# Side-chain changes in an antibody Fv designed against YtxJ

The target was the bacillithiol system redox-active protein YtxJ from Bacillales.

Target sequence: MEAVNQLSTVEEWNAVHKLSEQKPVFVFKHSTRCPVSADAYDQYMSYLNKEPNAGVEYCLVLVVESRPVSNAIAETLSVKHESPQAILIKNGEAVWHTSHWRITKESLKENVK

Starting Fv, with the heavy and light chains each numbered sequentially: VH: EVQLVESGGGLVQPKGSLKLSCAASGFTFSDYWMNWVRQAPGKGLEWVARISTPSYGSVTYYADSVKDRFTISRDDSQSMLYLQMNNLKTEDTAMYYCVRGRFDYWGQGTSVTVSS VL: DIQMTQSPASLSASVGETVTITCRASGNIKGYVAWFQQKQGKSPQLLVYNADNLQDGVPSRFSGSGSGTQYSLKINSLQPEDFGSYYCQHTLEYPQTFGGGTKLEIK

All structures and all effects on binding were computed predictions, and none was checked by experiment.

## 1. Heavy G101A and light Y94L

The first mutant combined heavy G101A with light Y94L, and the predicted effect was strongly negative. In the starting sequence, light Tyr94 lay against target Pro35, while heavy Gly101 in CDR-H3 made no lasting contact. The mutant could not be placed reliably on the target, so the cause remained uncertain. Glycine permits backbone shapes that alanine resists, which may have mattered in this loop.

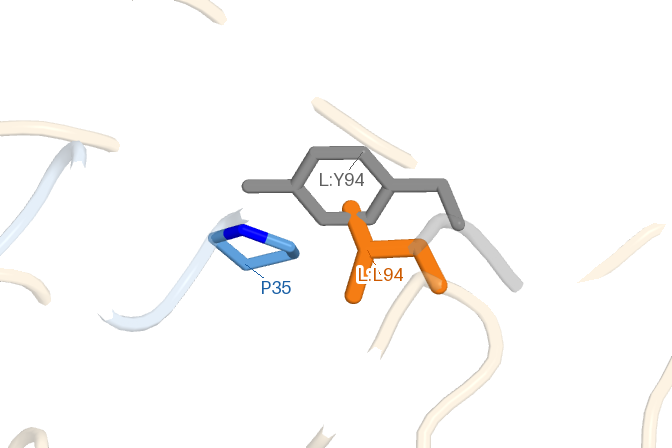
Light Y94L near target Pro35, with the old side chain gray, the new one orange and target residues blue. In every panel, a dashed line is a polar contact in that particular model; a bond that most other predictions lack is treated as absent in the text.

## 2. Heavy R102F and heavy D104V

Two CDR-H3 changes, heavy R102F and D104V, had a negative predicted effect. Heavy Arg102 had formed a salt bridge with target Asp39 and hydrogen bonds to the backbone of target Trp101 and Ile103. Phenylalanine could only pack, resting on target Val36, Asp39, Ala40, His100 and Trp101. Heavy Val104 newly reached target Trp101, and several light-chain contacts shifted. The added packing apparently did not replace the polar bonds.

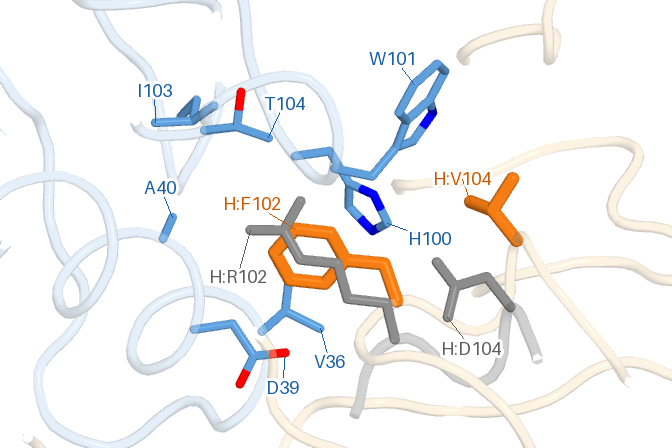
Heavy R102F and D104V with target Val36, Asp39, Trp101 and Ile103.

## 3. Heavy R102F and light Q96Y

When heavy R102F was paired with light Q96Y, the predicted effect was again negative, this time by a wide margin. Light Gln96 in CDR-L3 had touched target Pro35. No dependable model of the complex emerged, although loss of the arginine's bonds and crowding by tyrosine were both plausible causes.

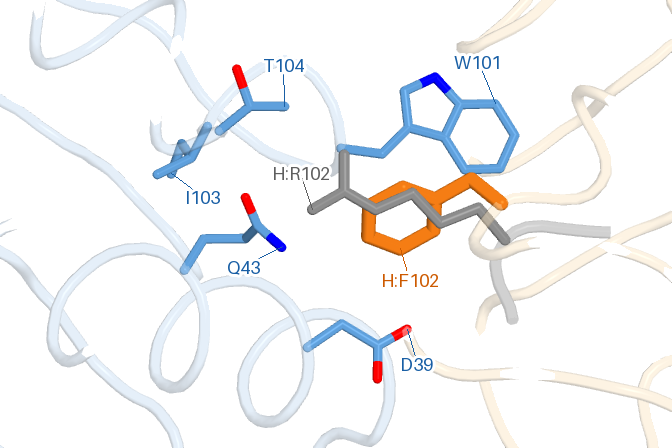
Heavy R102F with target Asp39, Trp101 and Ile103.

## 4. Light K30E and light T91Q

For light K30E with light T91Q, the predicted effect was positive. Light Thr91 in CDR-L3 had only grazed target Pro35 and Val36, whereas the longer glutamine packed against target Trp101 and hydrogen-bonded to it. Neither lysine nor glutamate at light position 30 held a stable contact. The new bond offered a likely explanation, but the charge reversal could also have contributed. This mutant became the parent sequence.

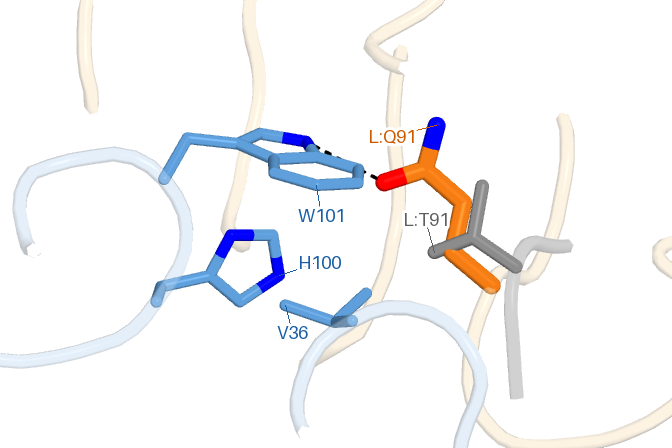
Light T91Q with target Val36, His100 and Trp101.

## 5. Light L92F and light Y94F

Light L92F and Y94F together gave a negative predicted effect. At light position 92, phenylalanine skimmed target Arg33, Cys34 and Pro35, as leucine had. Light Phe94 lacked the tyrosine hydroxyl but still lay on target Pro35. These similar contacts did not explain the decline.

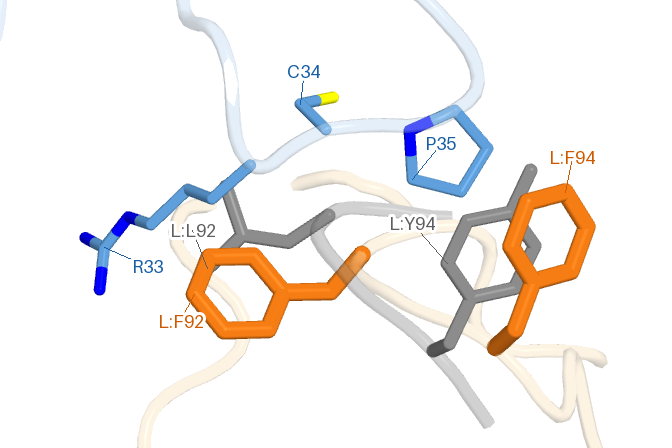
Light L92F and Y94F with target Arg33, Cys34 and Pro35.

## 6. Light Y32F and light N53S

The predicted effect of light Y32F with light N53S was neutral. Phenylalanine at light position 32, in CDR-L1, preserved packing on target Cys34, Val36 and His100 but lost contact with target Ser83, including a hydrogen bond to its backbone. In CDR-L2, light Ser53 hydrogen-bonded to target Arg102 as asparagine had. The ring at position 32 thus seemed more important than its hydroxyl. The parent sequence was retained.

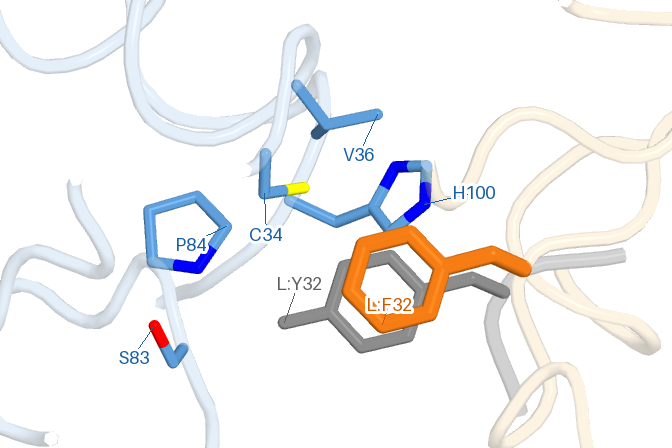
Light Y32F with target Cys34, Val36, Ser83 and His100.

## 7. Heavy Y56R and light N53T

Heavy Y56R with light N53T produced a large negative predicted effect. Heavy Tyr56 in CDR-H2 had packed against target Asp42. Arginine formed a salt bridge there and a hydrogen bond to the backbone of target Ala38, while light Thr53 kept the bond to target Arg102. However, heavy Arg50 lost its salt bridge to target Asp39, and heavy Ser55 its hydrogen bond to target Asp42. The new charge pair may have come at the expense of its neighbors.

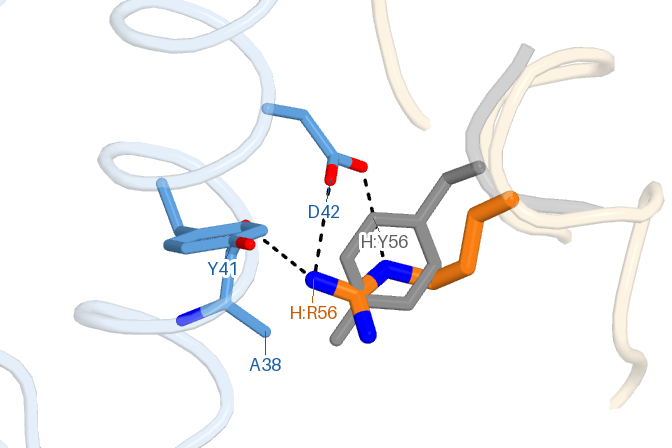
Heavy Y56R with target Ala38, Tyr41 and Asp42.

## 8. Heavy R102F and light Q96W

Combining heavy R102F with light Q96W had a strongly negative predicted effect. Light Trp96 still touched target Pro35, and light Asn50 gained a hydrogen bond to target His100. Heavy Phe102 packed on target Val36, Asp39 and Trp101 without the arginine's polar bonds. Every mutant carrying R102F had fallen below its parent sequence, suggesting that this site favored a charged hydrogen-bond donor, although the change was never tested alone.

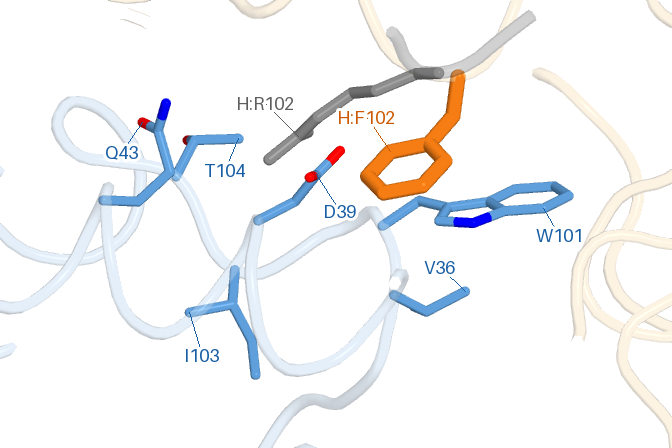
Heavy R102F with target Val36, Asp39, Trp101 and Ile103.

## 9. Heavy R50G and light Y32R

With heavy R50G and light Y32R, the predicted effect was sharply negative. Glycine could not supply the salt bridge from heavy Arg50 in CDR-H2 to target Asp39. Light Arg32 replaced the ring that had covered target Cys34, Val36 and His100 with a flexible, charged chain. Either loss might have mattered, but the mutant's position on the target was too uncertain to tell.

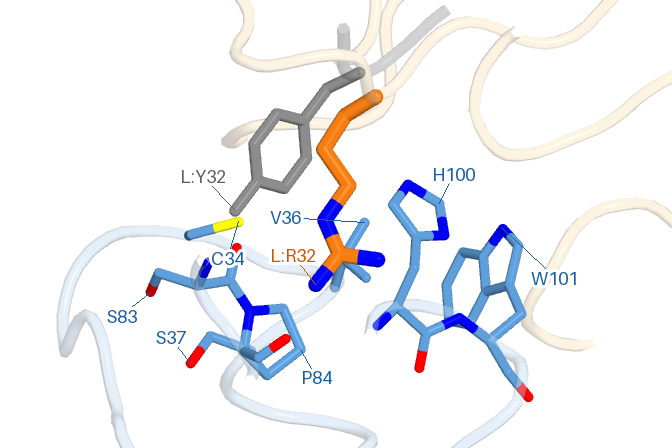
Light Y32R, overlaid on the pose of the parent sequence, with target Cys34, Val36, Ser83 and His100.

## 10. Light Y32S and light Y94W

A negative predicted effect followed light Y32S and Y94W. Light Ser32 hydrogen-bonded to target His100 but gave up the tyrosine's packing and its bond to the backbone of target Ser83. Light Trp94 remained on target Pro35 without finding further partners. Serine was probably too small to cover the surface that the ring had occupied.

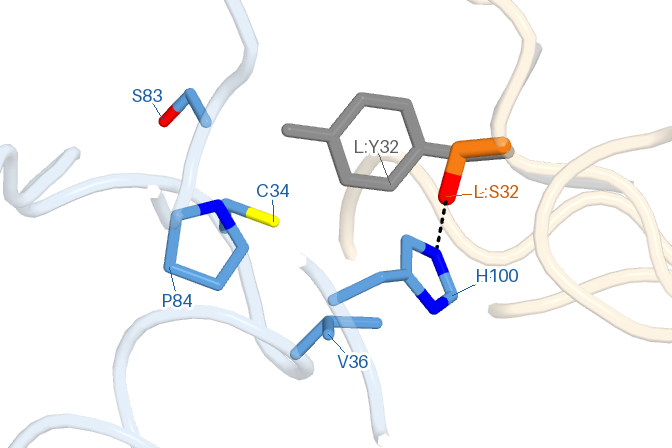
Light Y32S with target Cys34, Val36, Ser83 and His100.

## 11. Heavy R50I and light Y49E

The mutant carrying heavy R50I and light Y49E showed a negative predicted effect. Heavy Ile50 lost the salt bridge to target Asp39 and made no lasting contact. Light Tyr49, a framework residue, had lain against target Trp101 and Arg102. Glutamate kept only the tryptophan contact and formed no salt bridge with the arginine. A new hydrogen bond from light Asn50 to target His100 apparently did not compensate.

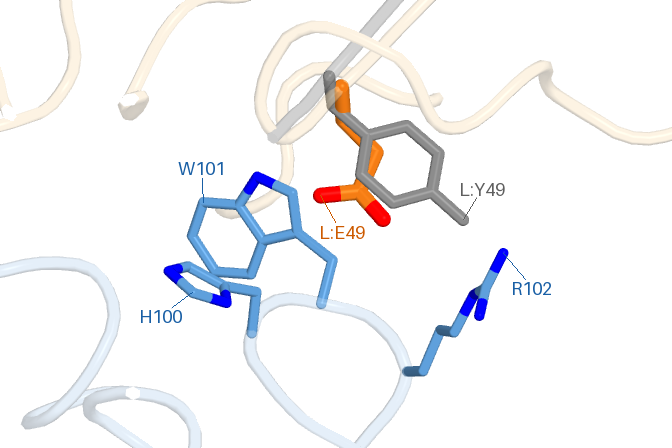
Light Y49E with target His100, Trp101 and Arg102.

## 12. Heavy W33S and light Q91L

For heavy W33S with light Q91L, the predicted effect was large and negative. Heavy Trp33 in CDR-H1 had covered target Ala38 and Asp39 and hydrogen-bonded to Asp42, whereas serine offered only a bond to Asp39. Light Leu91 packed on target Val36 and Trp101 but could not hydrogen-bond through its side chain. Heavy Ser55 also lost its bond to target Asp42. These losses seemed to outweigh new peripheral bonds to target Ser46 and His100.

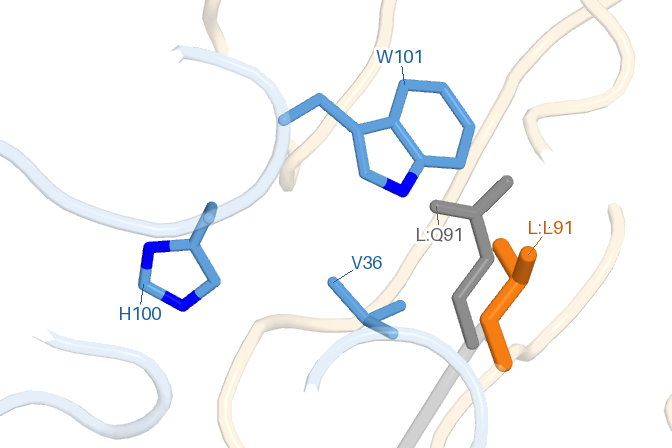
Light Q91L with target Val36, His100 and Trp101.

## 13. Light Q91F and light Y94D

Light Q91F and Y94D, both in CDR-L3, had a strongly negative predicted effect. Like leucine, light Phe91 packed on target Val36 and Trp101 without a hydrogen bond. The short, charged light Asp94 scarcely reached target Pro35. Heavy Arg50 now lay against that proline and lost its salt bridge to target Asp39, so the disturbance appeared to extend across both chains.

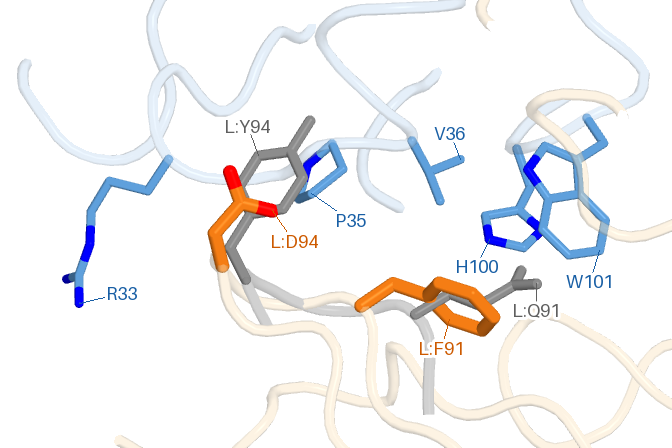
Light Q91F and Y94D with target Pro35, Val36 and Trp101.

## 14. Light N53I and light Y94L

The predicted effect was negative for light N53I with light Y94L. Light Ile53 exchanged the hydrogen bond to target Arg102 for packing, and light Leu94 stayed against target Pro35. Aromatic rings often stack well on proline, and leucine may have been a poorer substitute, but the two changes could not be separated.

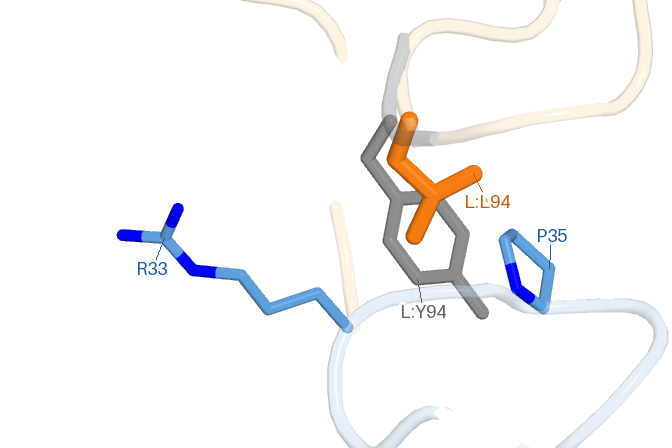
Light Y94L with target Arg33 and Pro35.

## 15. Light Y32S and light Q91Y

Pairing light Y32S with light Q91Y gave a negative predicted effect. Light Tyr91 retained both packing and a hydrogen bond with target Trp101, and also reached target Val36. Light Ser32, however, only brushed target His100. Since the contacts at position 91 survived, loss of the ring at position 32 was the likelier cause.

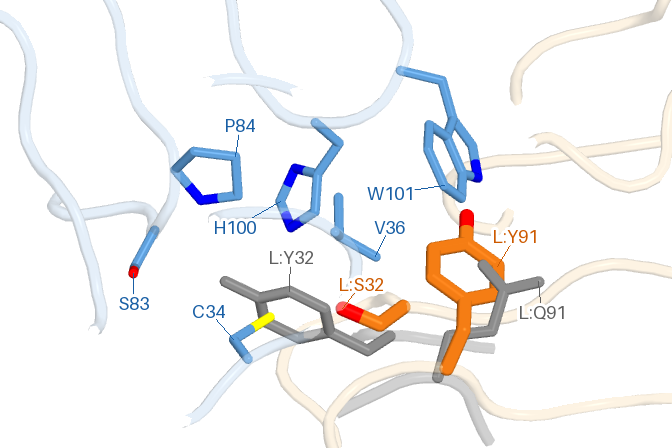
Light Q91Y and Y32S with target Cys34, Val36, His100 and Trp101.

## 16. Heavy S55H and light N53Y

Heavy S55H with light N53Y had a positive predicted effect. Heavy His55 in CDR-H2 gave up the serine's hydrogen bond to target Asp42 and only grazed Asp42 and Ser46. Light Tyr53 packed against target Arg102 instead of hydrogen-bonding to it. Isoleucine had also packed there, but only an aromatic ring could offer a cation–π interaction. This was a possible source of the gain, though neither change was isolated. The mutant became the parent sequence.

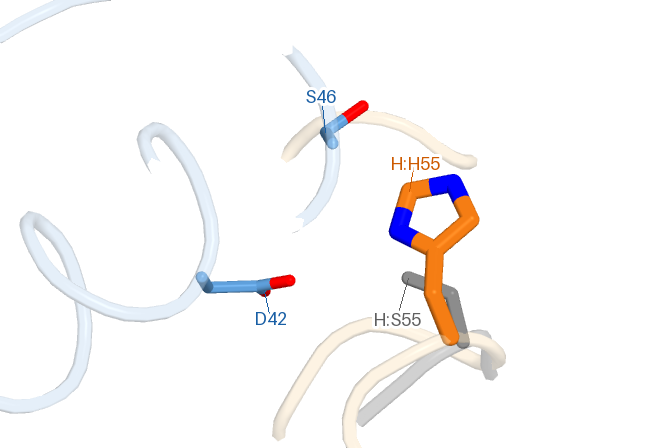
Heavy S55H with target Asp42 and Ser46.

## The final design and the preferences of YtxJ

Mutant 16 was the best overall, carrying heavy S55H and light K30E, N53Y and T91Q. Its interface was modelled with confidence, and its predicted binding was far better than that of the starting sequence.

Final sequence: VH: EVQLVESGGGLVQPKGSLKLSCAASGFTFSDYWMNWVRQAPGKGLEWVARISTPHYGSVTYYADSVKDRFTISRDDSQSMLYLQMNNLKTEDTAMYYCVRGRFDYWGQGTSVTVSS VL: DIQMTQSPASLSASVGETVTITCRASGNIEGYVAWFQQKQGKSPQLLVYNADYLQDGVPSRFSGSGSGTQYSLKINSLQPEDFGSYYCQHQLEYPQTFGGGTKLEIK

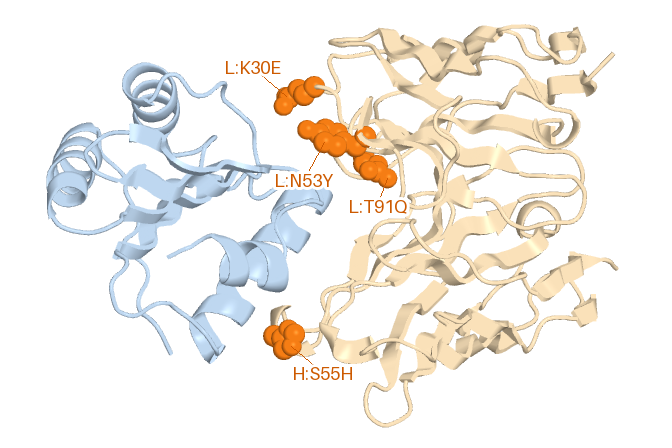
The final complex, with the target pale blue, the Fv pale orange and side chains differing from the start as orange spheres.

Along the target's acidic helix, the predictions favored heavy Arg102, which paired with target Asp39 and bonded to the backbone of the neighboring loop. Heavy Trp33, Thr53 and Tyr56 supplied packing and hydrogen bonds around target Asp42, while heavy Asp31 paired with target Lys105. Mutants that replaced heavy Arg50 fared worse, although its salt bridge was absent from the final model.

Elsewhere, the predictions favored an aromatic ring at light position 32 over target Cys34, Val36 and His100, tyrosines at light 49 and 53 against target Arg102, and a side chain at light 91, such as glutamine, that could both pack on and hydrogen-bond to target Trp101. Light Tyr94 and Gln96 were best left against target Pro35.

Because changes always came in pairs, these preferences remained inferences. The predictions argued against shrinking contacting aromatics to serine, replacing the polar side chains at heavy 102 or light 91 with purely hydrophobic ones, and introducing charges in place of well-packed tyrosines.